The starting design was an 84-residue helical minibinder, modelled with its second and fourth helices lying against the target, a molybdate transport system ATP-binding protein from Succinivibrionaceae.

Target sequence: MSLIVDIEKKLDNFTLKVSFTAGDGITAVLGASGCGKSVTLKCIAGVATPDRGRIVLNDRVLFDSEKGINLSPQKRNVGYLFQNYALFPNMTVLGNILCSVRNATSSAEKKKKAEDVITRLHLDDVKHCPVTAISGGQMQRTALARILVNDAEIIMLDEPFSALDEHLRFAVENELAGVMKCIGKTVLLVSHNRDEVYRLSSRVAVMHDGVIEYSGSREDVFKNPRTLSGARLTGVKNIAPAVKDENGEIHVPGWGMNFRDWTASDAGEITAAGLRMNELKTVKVEGSSGRFYDFVIMSVTENLFNYVVELRRKDTADALILYWQVSVDVWHWNGQREISLFVADDSLMPLRGKCEWS

Starting binder: DLFEEILELLEKIAEEHEENIDFIKSIAEFVEQYAKFLDEDNLEDIIEQLEDILDKKLDEDEVQDKLMDIVDDVQYYALMKKDN

Folding the sequences together gives this model.
Amino acid sequence: MSLIVDIEKKLDNFTLKVSFTAGDGITAVLGASGCGKSVTLKCIAGVATPDRGRIVLNDRVLFDSEKGINLSPQKRNVGYLFQNYALFPNMTVLGNILCSVRNATSSAEKKKKAEDVITRLHLDDVKHCPVTAISGGQMQRTALARILVNDAEIIMLDEPFSALDEHLRFAVENELAGVMKCIGKTVLLVSHNRDEVYRLSSRVAVMHDGVIEYSGSREDVFKNPRTLSGARLTGVKNIAPAVKDENGEIHVPGWGMNFRDWTASDAGEITAAGLRMNELKTVKVEGSSGRFYDFVIMSVTENLFNYVVELRRKDTADALILYWQVSVDVWHWNGQREISLFVADDSLMPLRGKCEWS
Amino acid sequence: DLFEEILELLEKIAEEHEENIDFIKSIAEFVEQYAKFLDEDNLEDIIEQLEDILDKKLDEDEVQDKLMDIVDDVQYYALMKKDN
């Protein structure tokens, strides 16, 4: 099971230039709102036409501009979660899901398939309610249930969890992951949320301004986001200007830090460095190369399970703010104004490409 | 007009397929909700599909499946008009 996408499409604000492959399991496209994620899905579904390129699903060509192939959406056999939910307003939650069930041999089997998904998506309490009488989050889960019972060759999810309450999101995401793993179909997830991308997908494509900047395994993309936009999209909160010298040493003047470029095989000029907020440690990490640095504490915010601390590098001219996140079980603030923290060398991320600072 | 013809065809299908009456009413409301995004070619395509349902001897599950194909088409037609 595979999807191959290699397309270009001129848009008002930028040119979409997308090239990636998706196999069995969940491939995520991670990007900011308006960067071309939804247009990419519309091109695969056939509701938007690329200016040129090729789209292949399994062994079927859906679009090929050179061969003049452009299958209608109806012939592509794709399951698309529409942002407007496409629910039938005068039907119940159960009714909306039942009408989408395929491959059932009896009404009893249809009902069983629908009720199994209803239970997994926590819709039991509302399954007999009209969809006009349920919350926006319940409407979205109903629309997702309709996709889960659909027998499409690919399932495409466009921001599928954005309307769910936070306490339900994790359970619903886990159930979706389990179902998608069992069915073995290609799933394409479009999201701006790095946590759901990390939990759900095995492969990630990072999109910025209509271009896939990098794709790879989830682990590779999150360990080495490569660019400023990739770092921001994967949740790196500390980013500062950096330069690499002739000897391969990266200098970060705003943090008063230097480190060896562990990404030397990657193409492109290093222009910044990144550091995740949880990669500053109160104790040396056993077996890691790194240093302790001295900081001035600028502010402390206590949350239920952690602190978020604003730091400046001690004795560094024009020092930039560094954010440190630490569990309340690991560290306690007693009003101290200074602290020494360990940073492993491989926690400092070389970032490449042209940067817009703000 | 073409939308009124769609409603008449849906009523005829409902007369022949009693188990799907509520679903057919839902489809009429769904098409009305999206009508401003549907051009004459889209409406004529929907009419042709509804006429095909009437001409064939379909069981209630087959009618439901064919009606869902129309719902999918309406969604795709509407997305084509909103693409930019």

Binder helix 2 covered the target's loop from N84 to M91, while helix 4 ran from target K110, past C99 and F88, to F82 and V47. All structures and changes in binding described here were computed, not measured. Substitutions always refer to the binder, and each round was compared with the parent sequence, meaning the best design up to that point.

## Round 1: F23V/S26H

In helix 2, F23 rested on target F88, M91 and C99, while S26 touched F88 and M91 and hydrogen-bonded to N90. When F23V/S26H was introduced, predicted binding weakened. The binder could not be placed reliably, so either the lost ring or the crowding from histidine could have been responsible.

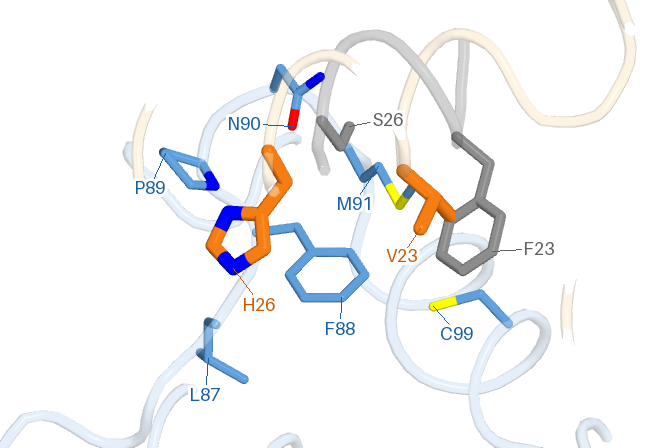
F23V/S26H near target F88, N90, M91 and C99, with old side chains gray, new ones orange and target residues blue. The close-ups each come from a single predicted structure, whose polar contacts are dashed; the text follows the consensus of the predictions, so the two can differ.

## Round 2: D61N/Q75E

In helix 4, D61 formed a salt bridge with target K110, and Q75 lay against target F82. The predicted effect of D61N/Q75E was neutral. N61 hydrogen-bonded to K110 and E75 still met F82, suggesting that the salt bridge was dispensable.

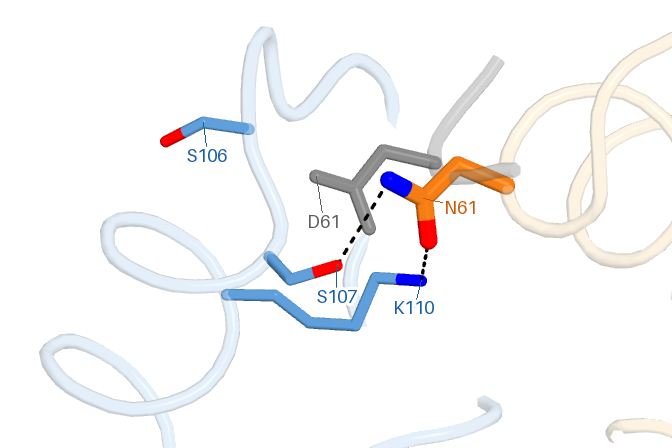
D61N beside target S106, S107 and K110.

## Round 3: Q64M/D65E

Q64 touched target C99 and hydrogen-bonded to K110, while D65 only grazed target V101 and R102. According to the prediction, Q64M/D65E made the binder no better or worse. Both new side chains made only glancing contact, so the glutamine's interactions probably contributed little.

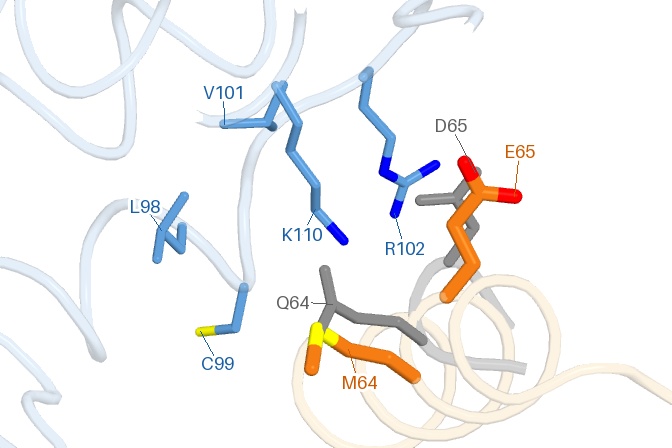
Q64M/D65E near target C99, R102 and K110.

## Round 4: D22P/Y77D

D22 brushed target N90, and Y77 had no lasting contact. The modelled pair appeared to leave binding unaffected. Neither new residue engaged the target, as might be expected at such peripheral positions.

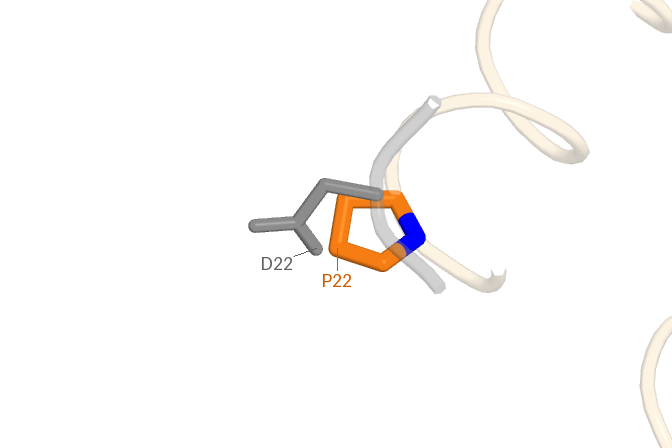
D22P, with no target residue near enough to be drawn.

## Round 5: F23W/D61N

These substitutions replaced the ring on target F88, M91 and C99 and the salt-bridge partner of K110. Grafting them onto the parent sequence left its predicted grip unchanged. W23 retained only C99, N61 hydrogen-bonded to K110, and binder Q64 and D65 gained hydrogen bonds to the target backbone, which may have offset the losses.

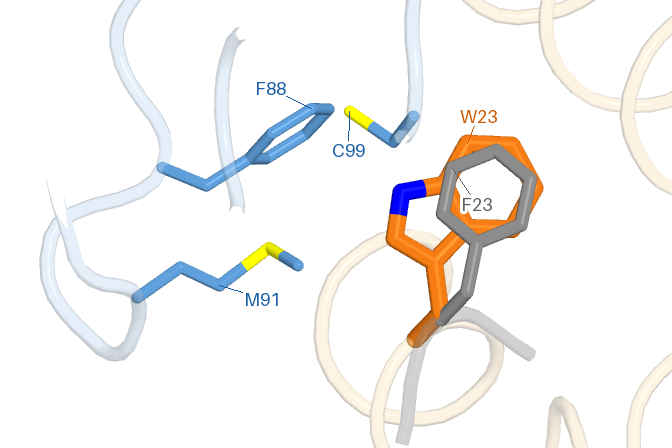
F23W beside target F88, M91 and C99.

## Round 6: Q64F/D83L

Q64 contacted target C99 and K110, while D83, in the binder's tail, skimmed target K42. Q64F/D83L was predicted to be a major setback. No dependable complex emerged. A rigid ring may have been too bulky at 64, where flexible methionine had been tolerated, but D83L could not be excluded.

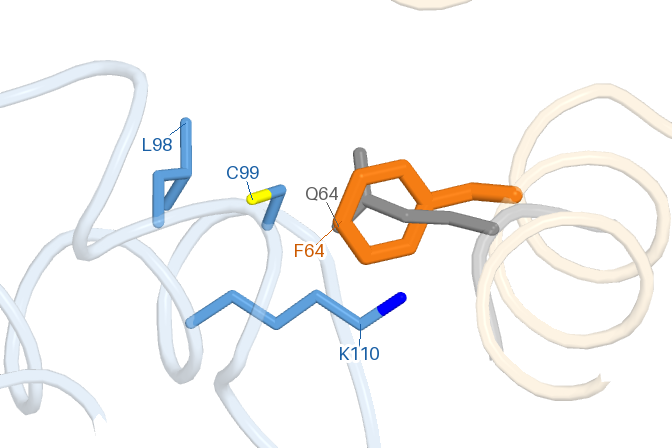
Q64F near target L98, C99 and K110.

## Round 7: D61I

This substitution alone removed the aspartate paired with target K110. When it was introduced, predicted binding improved, and D61I entered the parent sequence. I61 nestled against target S106 and K110, while binder D65 gained contact with target R102 and binder F23 lost M91. Since asparagine had brought no gain, the benefit probably came from nonpolar packing, which the long carbon chain of a lysine can support.

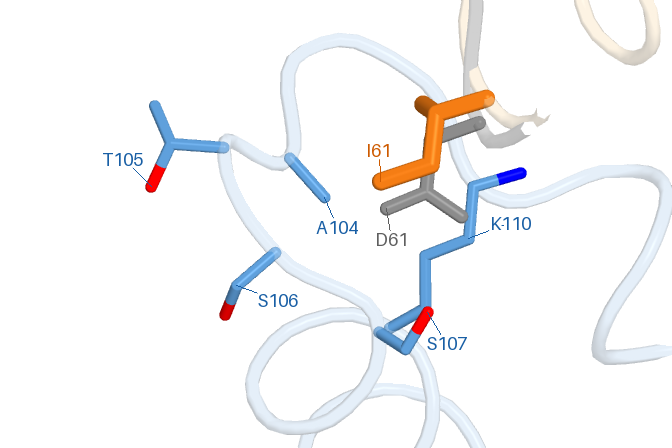
D61I beside target A104 to S107 and K110.

## Round 8: I61F/Q64T

I61 sat on target S106 and K110, and Q64 hydrogen-bonded to K110. The predicted effect of I61F/Q64T was a large improvement, and both were carried forward. F61 spread across target T105, S106, S107 and K110, and T64 touched C99. Binder D65 traded a salt bridge with K110 for a hydrogen bond to the backbone of target N103. A broad ring with a small neighbour plausibly fitted this surface better, though their contributions were not separated.

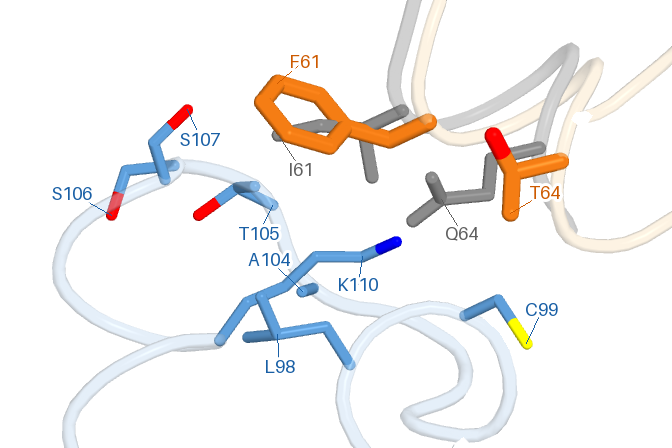
I61F/Q64T near target C99, A104 to S107 and K110.

## Round 9: M68L/D69E

M68 lay across target F88 and C99, and D69 formed a salt bridge with target R102. According to the prediction, M68L/D69E made the binder far worse at holding the target. L68 met S100 instead, and E69 scarcely reached R102. Both substitutions looked conservative, but branching and an extra carbon apparently disturbed the fit.

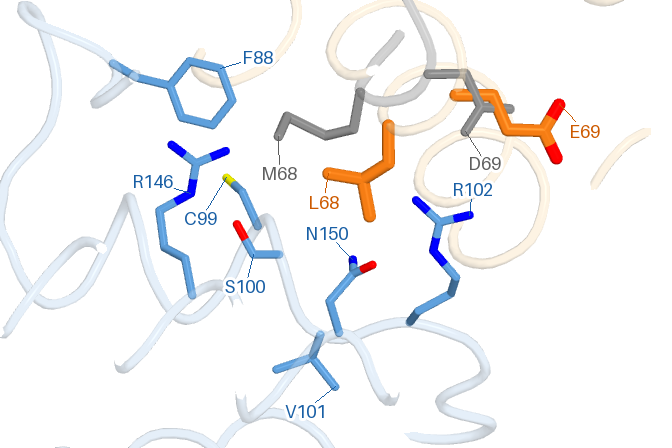
M68L/D69E near target F88, C99, S100 and R102.

## Round 10: Q75W

Q75 rested on target F82 and A86. The modelled tryptophan appeared to impair binding. It touched the same two residues, so the contacts did not explain the decline, although its bulk may have been awkward.

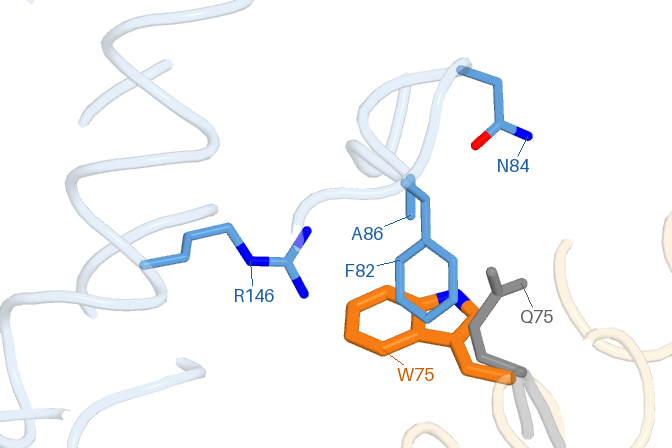
Q75W beside target F82, N84, A86 and R146.

## Round 11: F23Y/D65L

F23 covered target F88, M91 and C99, while D65 touched target R102 and hydrogen-bonded to the N103 backbone. Grafting on F23Y/D65L greatly loosened the predicted grip, leaving the binder's placement uncertain. Tyrosine brought a hydroxyl to a nonpolar patch, and leucine could not make the hydrogen bond. Either might have mattered.

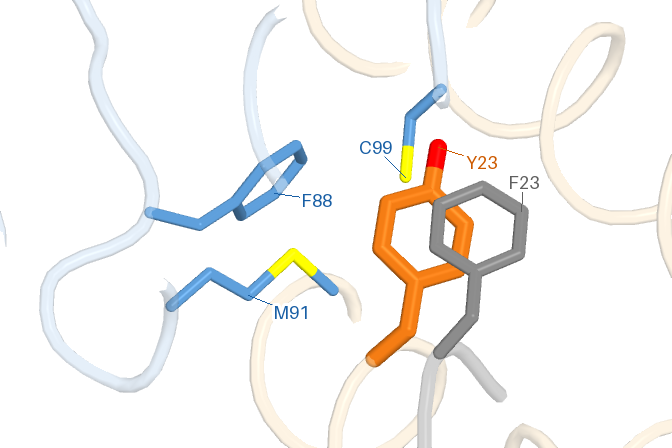
F23Y beside target F88, M91 and C99.

## Round 12: M68L/L79F

M68 bridged target F88 and C99, and L79 touched target K42, Y80 and F82. In the model, M68L/L79F was a setback. L68 shifted to S100 and R102, binder T64 lost C99, and F79 exchanged F82 for V47. Leucine had now abandoned F88 and C99 twice, which implicated it without isolating it.

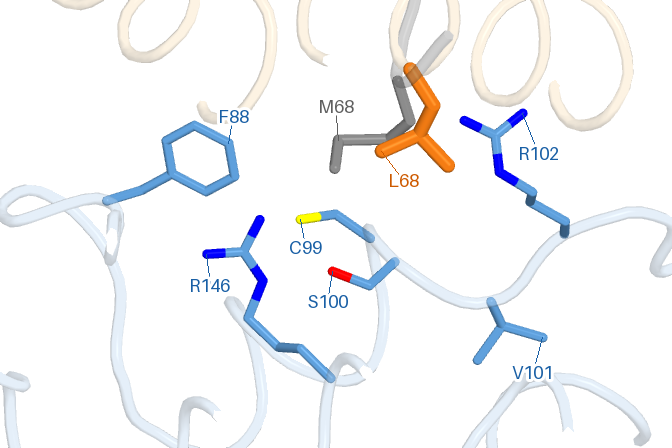
M68L near target F88, C99, S100 and R102.

## Round 13: D72I/L79H

D72 formed a salt bridge with target R102, and L79 sat among target K42, Y80 and F82. When D72I/L79H was introduced, predicted binding weakened. I72 made only faint contacts, H79 kept F82 and hydrogen-bonded to N84, and binder M68 slipped off F88. The new hydrogen bond apparently could not repay the lost charge pairing and packing.

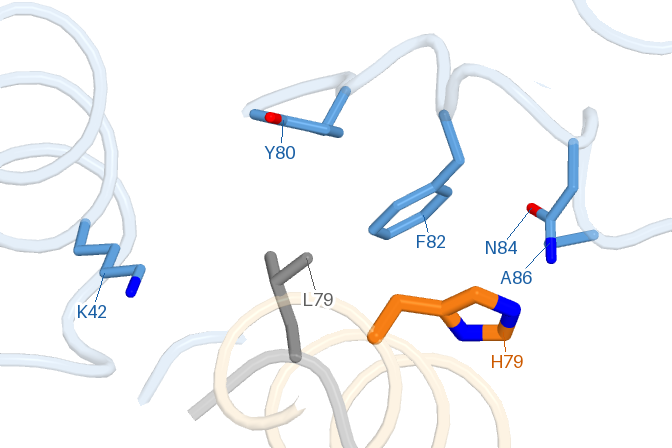
L79H near target K42, Y80, F82 and N84.

## Round 14: I27V/Y76W

I27 in helix 2 touched target F88, while Y76 in helix 4 lay on target V47, P73 and F82. The predicted effect of I27V/Y76W was an improvement, and both joined the parent sequence. V27 drew back from F88, while W76 gave up P73 and spanned A45, V47, Y80 and F82. The larger ring filling this hydrophobic patch was a plausible explanation, though it was never tested alone.

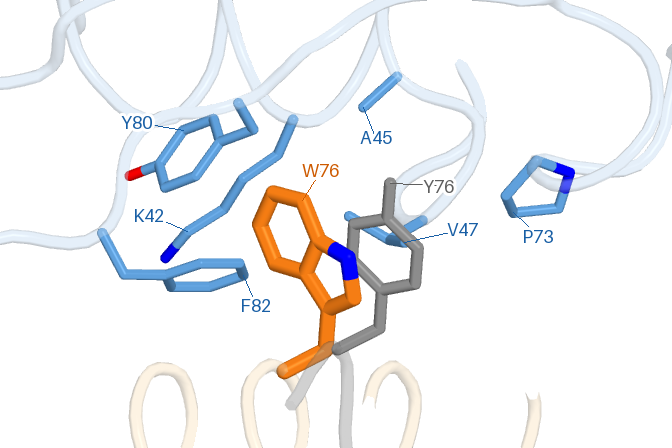
Y76W among target A45, V47, P73, Y80 and F82.

## Round 15: F23R/D65N

F23 still rested on target F88, M91 and C99, and D65 on R102 and the N103 backbone. According to the prediction, F23R/D65N made the binder much worse at holding the target. No trustworthy arrangement was found. Placing a charge against nonpolar residues was probably costly, as removing the acid beside R102 may also have been.

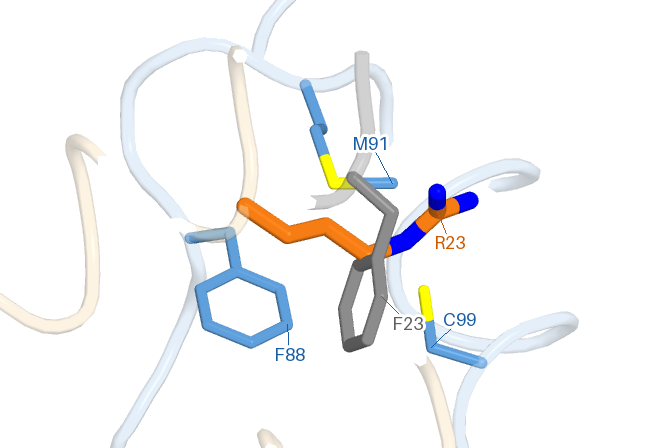
F23R beside target F88, M91 and C99.

## Round 16: Q75M

Q75 again lay against target F82 and A86. The modelled methionine appeared to leave binding unaffected and was not kept. It preserved both contacts, suggesting, together with glutamate and tryptophan, that a slender shape mattered more here than polarity.

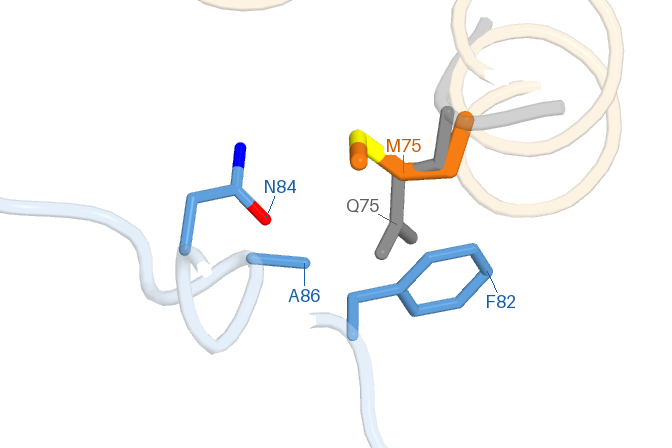
Q75M beside target F82, N84 and A86.

## What the target wants

The best design came from round 14 and carried I27V/D61F/Q64T/Y76W. It was predicted to bind far better than the starting design, with a confidently modelled interface.

Final binder: DLFEEILELLEKIAEEHEENIDFIKSVAEFVEQYAKFLDEDNLEDIIEQLEDILDKKLDEFEVTDKLMDIVDDVQWYALMKKDN

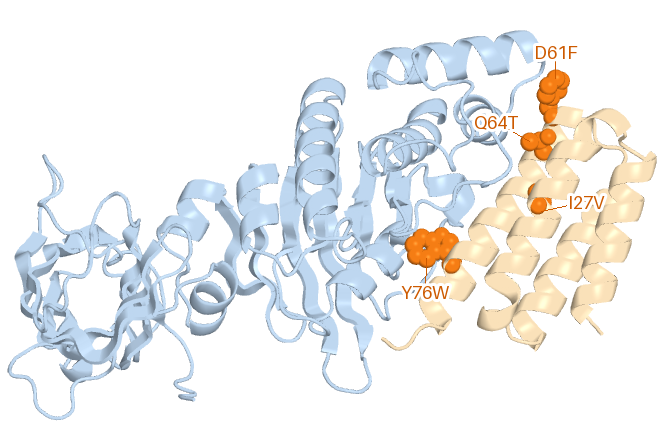
The final complex, with the target pale blue, the binder pale orange and the changed side chains as orange spheres.

The predictions favored large aromatic side chains toward both ends of helix 4: F61 against target A104 to K110, with a small T64 nearby, and W76 over target A45, V47, Y80 and F82. Between them, they favored keeping a nonpolar core of binder F23, F30, M68 and V71 around target F88. Binder D65, D69 and D72 supplied acids around target R102, while binder S26, E29 and Y34 hydrogen-bonded to target N90 or N84. Position 75 accepted slender side chains, whether polar or not.

The predictions argued against tryptophan at 75. Less certainly, because these came in pairs, they also disfavored valine, tyrosine or arginine at 23, phenylalanine at 64, leucine at 68, replacing L79 with a ring, and disturbing the acids beside target R102.